The target is the X-X-X-Leu-X-X-Gly heptad repeat-containing protein from Tessaracoccus.

Target sequence: MQFKKTTALTIAAFVGLATLSACGGGEQSTADACTVAQSTVASAESEITEAMSGVTSGEYAKVSEGFKTLSSSLSEAAGKVSNAEVKAALTDFQSGVEGFAGLFDGVEDGDMTALASKVTDLEQITTQISESATKLGELCPVS

Starting minibinder sequence: MEEILARYLERLRRHPDYTEEELEELKREFREEVLRELERRRELKNLAEYIRYADFLFEAAVVMVKFEIILGERRRRRQ

A model of the two together, with the target as the first chain:
Amino acid sequence: MQFKKTTALTIAAFVGLATLSACGGGEQSTADACTVAQSTVASAESEITEAMSGVTSGEYAKVSEGFKTLSSSLSEAAGKVSNAEVKAALTDFQSGVEGFAGLFDGVEDGDMTALASKVTDLEQITTQISESATKLGELCPVS
Amino acid sequence: MEEILARYLERLRRHPDYTEEELEELKREFREEVLRELERRRELKNLAEYIRYADFLFEAAVVMVKFEIILGERRRRRQ
Repeated sequence: MQFKKTTALTIAAFVGLATLSACGGGEQSTADACTVAQSTVASAESEITEAMSGVTSGEYAKVSEGFKTLSSSLSEAAGKVSNAEVKAALTDFQSGVEGFAGLFDGVEDGDMTALASKVTDLEQITTQISESATKLGELCPVS
Repeated sequence: MEEILARYLERLRRHPDYTEEELEELKREFREEVLRELERRRELKNLAEYIRYADFLFEAAVVMVKFEIILGERRRRRQ
């Protein structure tokens, strides 16, 4: 007897939650998931620009705060997305944004020495942001 | 320093398709300009630290442009 059966107990737990959620919609389409992701980024454009100005002005608390707010918005958006590929890419993008904000956490304004010590971490974060943004663009083409 | 970074931000904005090799070359150019400016001001102490700071600023500018490209790419494709 060599079968690996997934017990009905696992399925029953998921079915119970879905029933309570009033499952009228089924799986979210790629297009609907993309609208959530794209509108979140578009809504944050001015906040992103303002927070990034803190990098050159030495206002590192402003950078951290602004990108933490963006990270929270992306996390909330990912929670609304059920399409697996879009959710994964959006979650990776959010994680990169959170990492970027974290580089400035606890860094006193004007403390360039503290930032210089984080360049290797930033290079990795830049790669994560770039790759996840590219994936989102492939999944969610603007046409 | 802000003037130097602003010039490189504009170059990154005007050419969103830089390859990895081209970005590394731009990064080296930026680093050299920053170091030349610090030398001119007689502030070139802790050379390794200032190299890392210049590299940090450049990578942060790349991050900024990546956000802008996503938003601009959406607008361009809507025309």

All structures and binding effects here are computed rather than measured, so they may be mistaken.

Can I order the binder with R52→E and M64→F without worrying about losing binding?

Result: Yes, predicted binding holds steady. Both positions lie in the binder's third helix. Arginine 52 rests against target A116 and V119, while the shorter glutamate reaches only A116. At 64, the phenylalanine ring keeps methionine's contact with target M52 and adds I48 and T49. Elsewhere, binder R75 loses its salt bridge to target E45. Gains and losses may cancel, but the pair cannot be separated here. The starting sequence remains the working design.

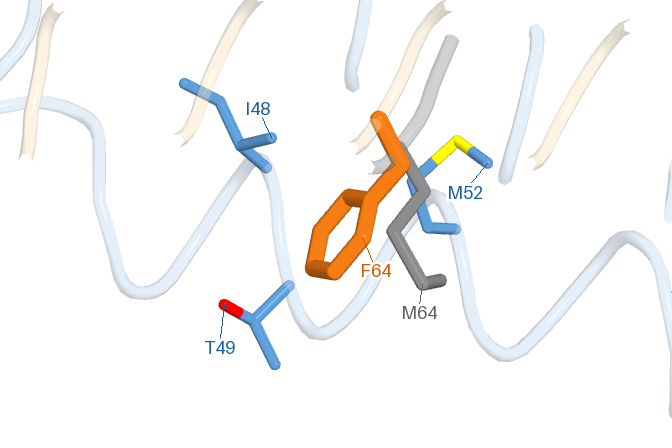
M64→F beside target I48, T49 and M52, with the old side chain in gray, the new one in orange and target residues in blue. Only one of the repeated predictions is pictured each time, with dashes for its possible hydrogen bonds; a bond that most other predictions lack is treated as absent in the text.

Would E49→L be a gain or a loss for binding to the target?

Result: Neither, by prediction. This third-helix glutamate touches target T113 and hydrogen-bonds to it. Leucine cannot make that bond, but it lies against both T113 and A116, so nonpolar contact may make up for the polar one. The mutation is not kept.

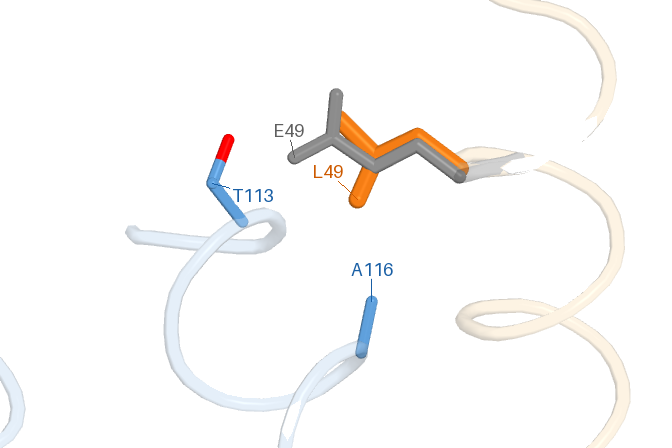
E49→L with target T113 and A116.

Is there any binding benefit from R52→K?

Result: No benefit and no harm are predicted. Lysine preserves the positive charge and the contact with target A116, but lets go of V119. Glutamate did the same in the earlier double mutant, which suggests that reaching V119 from here matters little. R52 stays.

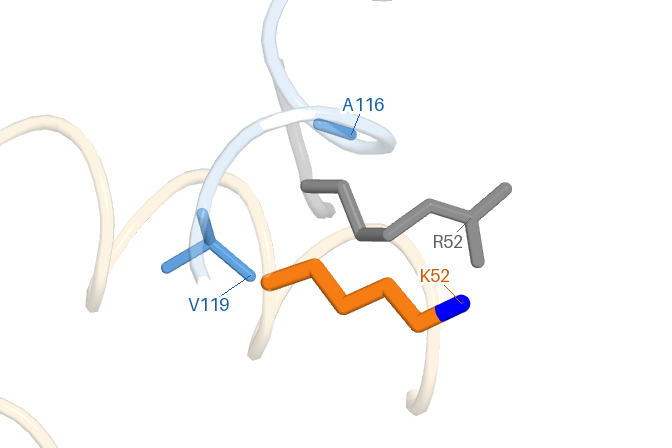
R52→K with target A116 and V119.

Can I order A60→V without putting binding at risk?

Result: Yes, binding is expected to stay about level. The alanine, midway along the third helix, only grazes target M52, V55 and L122. Valine's extra methyl groups settle against V55 and F100, but the binder's fourth helix loses its contacts with target Q38, E45 and V142. There seems to be room for valine without any net reward, and A60 is retained.

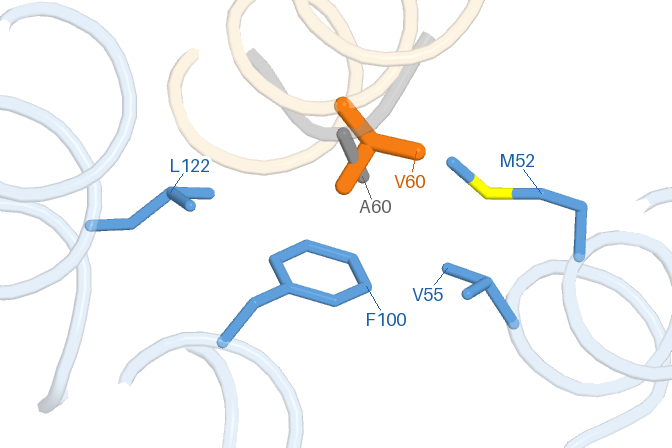
A60→V among target M52, V55, F100 and L122.

Would Y53→L be a gain or a loss for binding?

Result: Neither one in the prediction. Leucine leans on target M112 just as the tyrosine does, so a nonpolar side chain without a ring appears adequate at this third-helix position. Binder L71 picks up target I48, while the hydrogen bond from binder E49 and the salt bridge from R75 disappear. The working design is unchanged.

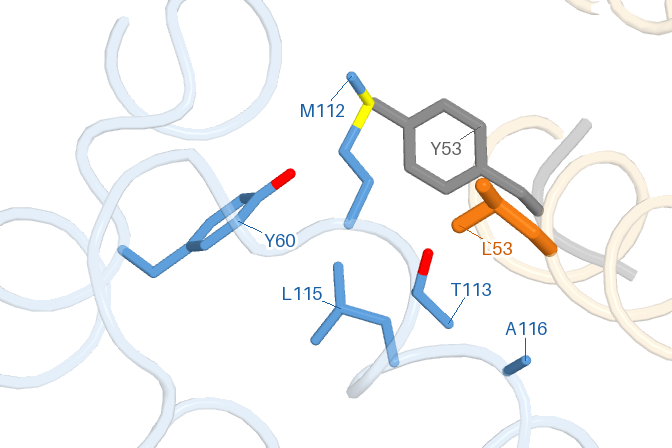
Y53→L near target Y60, M112, T113, L115 and A116.

Does I70→V bring any binding benefit?

Result: Yes, a large predicted benefit. Near the end of the third helix, isoleucine sits against target F93 and A133. Valine, one carbon smaller, keeps both and adds L136. Its neighbors shift too: binder K66 meets target I129, binder F67 trades target I48 for F100, and binder L71 takes up I48. A plausible reading is that the smaller side chain lets the helix seat better on this hydrophobic surface. This mutant becomes the working design.

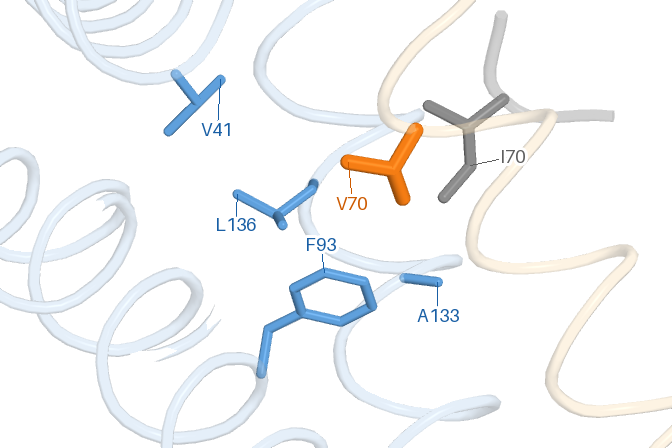
I70→V with target V41, F93, A133 and L136.

Can I order L57→T without worrying about losing binding?

Result: No, predicted binding drops sharply. This third-helix leucine only brushes target V55, and threonine makes no lasting contact. Binder E2 also leaves target T56, binder F67 leaves F100, and binder Y53 loses a hydrogen bond to target Y60. Leucine's slight direct contact hardly explains so large a fall. It may support the binder's own fold, which a polar residue less suited to helices could disturb. L57 stays.

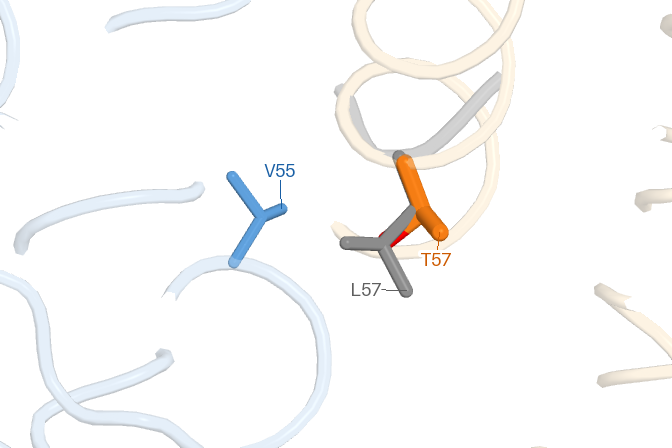
L57→T beside target V55.

Would M64→V be a gain or a loss for binding to the target?

Result: A predicted loss. In the working design, the long, flexible methionine spans target M52 and V55, whereas valine touches only M52. Since the bulky phenylalanine was tolerated here alongside R52→E, the position probably needs reach as well as hydrophobicity. The mutation is dropped.

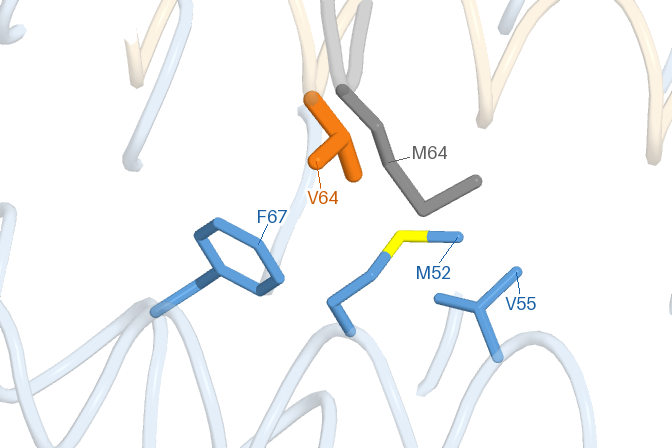
M64→V with target M52, V55 and F67.

Is there any binding benefit from E2→S together with F56→L?

Result: None, the pair is a predicted liability. In the first helix, serine keeps glutamate's contact with target T56. In the third, F56 nestles among target L103, F104, L115, K118, V119 and L122, and leucine gives up L103 and K118 while gaining F100. The binder shifts on the target, and its K27 loses a salt bridge to target E123. Underfilling the phenylalanine pocket is a likely cause, though neither mutation is tested alone. Neither is kept.

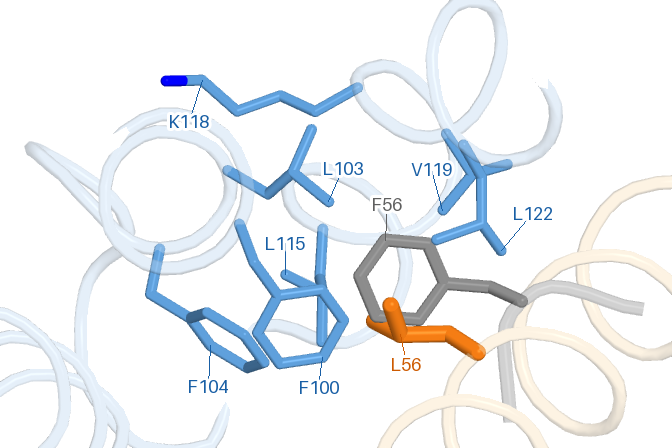
F56→L amid target F100, L103, F104, L115, K118, V119 and L122.

Can I order R74→L and expect to keep binding?

Result: Yes, computed binding is about the same. This fourth-helix arginine makes only glancing contact with target V142. With leucine, the position forms a backbone hydrogen bond to target Q38, a kind of bond that needs no polar side chain. Small gains elsewhere, such as binder M64 meeting target F100, bring no overall advantage. The positive charge seems dispensable, but R74 stays in the working design.

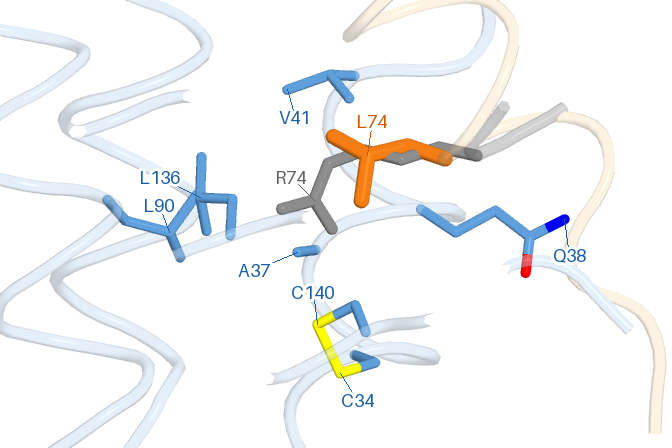
R74→L near target A37, Q38, V41 and L136.

Would E49→K with F56→Y be a gain or a loss for binding?

Result: A large predicted loss. Beforehand, binder E49 touches target T113 and binder F56 fills its largely hydrophobic pocket. The mutant cannot be placed reliably on the target, so there are no new contacts to read. Tyrosine's hydroxyl could be costly to bury near target F104 and L115, and lysine reverses the charge at 49. Either or both could be responsible, and both are discarded.

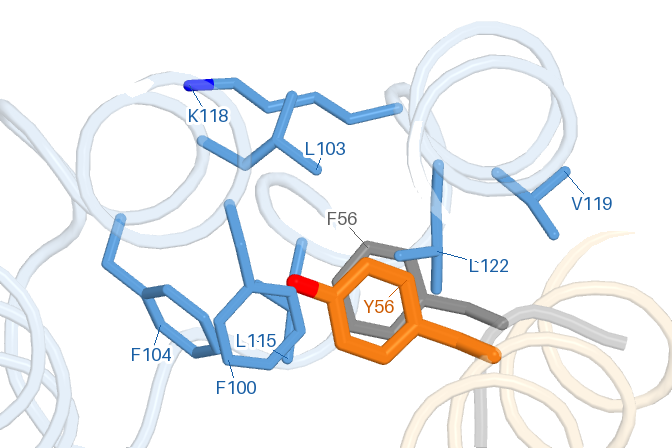
F56→Y with target F100, L103, F104, L115, K118, V119 and L122.

Does R74→E offer any binding benefit?

Result: None, it is predicted to weaken binding. Arginine's faint contact with target V142 goes, glutamate finds no stable partner, and the binder's position shifts. Because neutral leucine was tolerated, the trouble may be the added negative charge, close to an acidic target, although no specific contact shows this. The working design keeps R74.

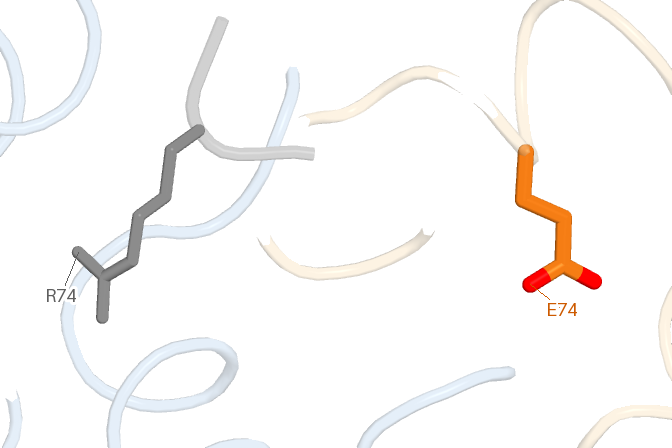
R74→E, with the old binder laid onto the new pose and no target residue near enough to draw.

Can I order E49→V without worrying about losing binding?

Result: Yes, binding is predicted to improve. Valine touches target T113 as the glutamate does, and in the working design that glutamate no longer makes its hydrogen bond. The only other change noted is that binder Y53 loses its bond to target Y60, so the contacts do not explain the gain. A compact, uncharged group may suit this spot, but leucine made no difference in the starting design, so removing charge may not be the whole story. V49 joins V70 in the working design.

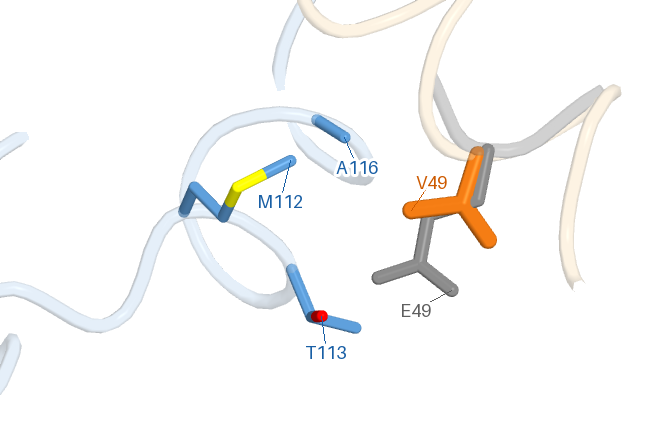
E49→V with target M112, T113 and A116.

Would E73→I be a gain or a loss for binding to the target?

Result: Neither, as modelled. This fourth-helix glutamate sits just within reach of target E45, another acid. Isoleucine removes the charge and rests on E45 and I48. Binder Y53 regains its bond to target Y60, while binder V62 slips off target T126. The chemistry looks sensible but yields no clear advantage, and the mutant is set aside.

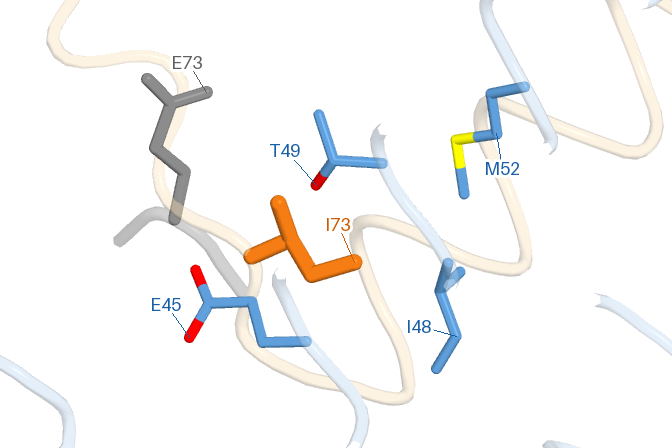
E73→I beside target E45, I48, T49 and M52.

Is there any binding benefit from E59→N?

Result: None, a drop is predicted. The third-helix glutamate lies close to target E123, which might look like repulsion worth removing. Yet it also presses against L122 and E123 and hydrogen-bonds to T126. The shorter asparagine keeps only L122, and the salt bridge from binder K27 to target E123 is lost too. Glutamate's reach and hydrogen bond apparently outweigh the charge penalty, so E59 stays.

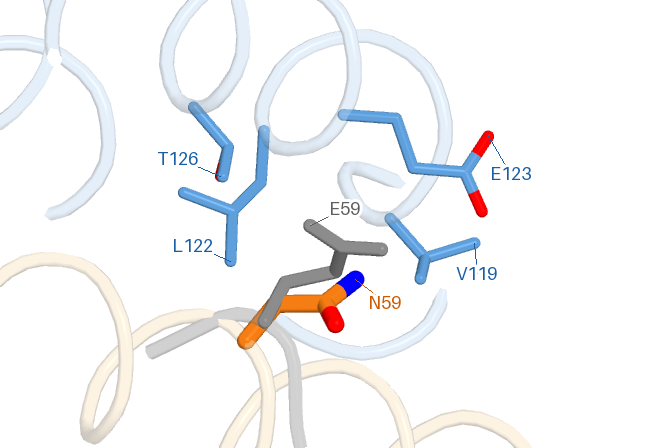
E59→N with target V119, L122, E123 and T126.

Can I order F67→V with E73→I without putting binding at risk?

Result: Yes, the prediction is for stronger binding. The binder's F67, in the third helix, contacts target I48, M52, F67, F93, V97, F100 and I129, and valine retains only M52 and F93. I73 lies against target E45. Meanwhile binder M64 gains target V55, binder E68 gains target M52, and binder Y53 bonds to target Y60 again. E73→I alone was neutral in the same working design, so the gain points to F67→V, by itself or in partnership. The ring may have crowded the interface despite its many contacts. Both mutations are carried forward.

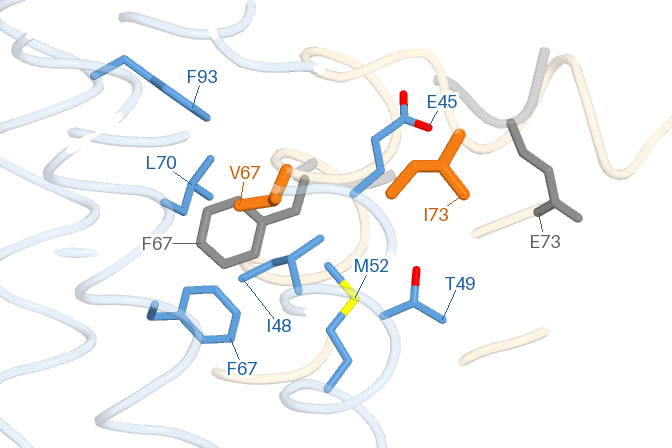
F67→V and E73→I with target E45, I48, T49, M52, F67, L70 and F93.

Would R77→Q be a gain or a loss for binding?

Result: Neither is predicted. In the working design this fourth-helix arginine has no consistent contact with the target, and glutamine has none either, which probably explains the indifference. R77 stays.

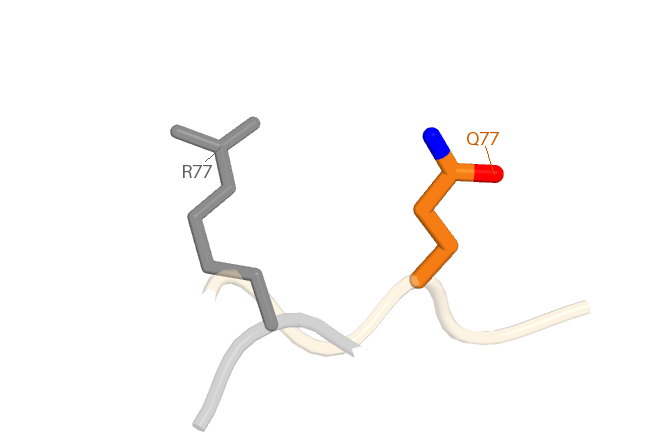
R77→Q, with the old binder overlaid on the new pose and no target residue close enough to draw.

The best design overall carries E49→V, F67→V, I70→V and E73→I. It is predicted to bind far better than the start, with a confidently modelled interface.

Final sequence: MEEILARYLERLRRHPDYTEEELEELKREFREEVLRELERRRELKNLAVYIRYADFLFEAAVVMVKVEIVLGIRRRRRQ

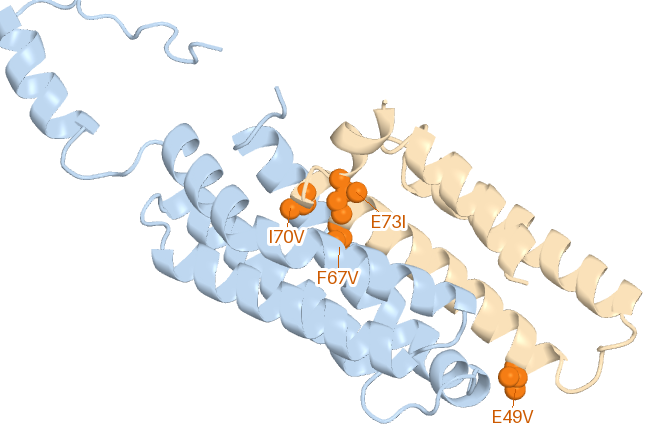
The whole final complex, with the target in pale blue, the binder in pale orange and side chains that differ from the start as orange spheres.

For this target, the predictions favor a binder that lays its third helix along a hydrophobic surface, with each side chain sized to its site. They favor phenylalanine at binder position 56, in the pocket around target F104, L115 and L122, and a long hydrophobic residue at 64, over target M52 and V55. Compact valines do best at 67 and 70, facing target F93, and at 49, beside target T113. Leucine is preferred at 57 despite its slight contact. Among polar groups, they favor keeping binder E59 bonded to target T126, with binder K27 paired to target E123. Binder positions 52, 53, 60, 73 and 77 tolerate the substitutions tried.

The predictions argue against threonine at 57, valine at 64, asparagine at 59 and glutamate at 74. Leucine or tyrosine at 56 also looks risky, though each was tried only with a second mutation. Extra bulk at 67 and 70 is best avoided too, since the modelled gains there come with smaller side chains.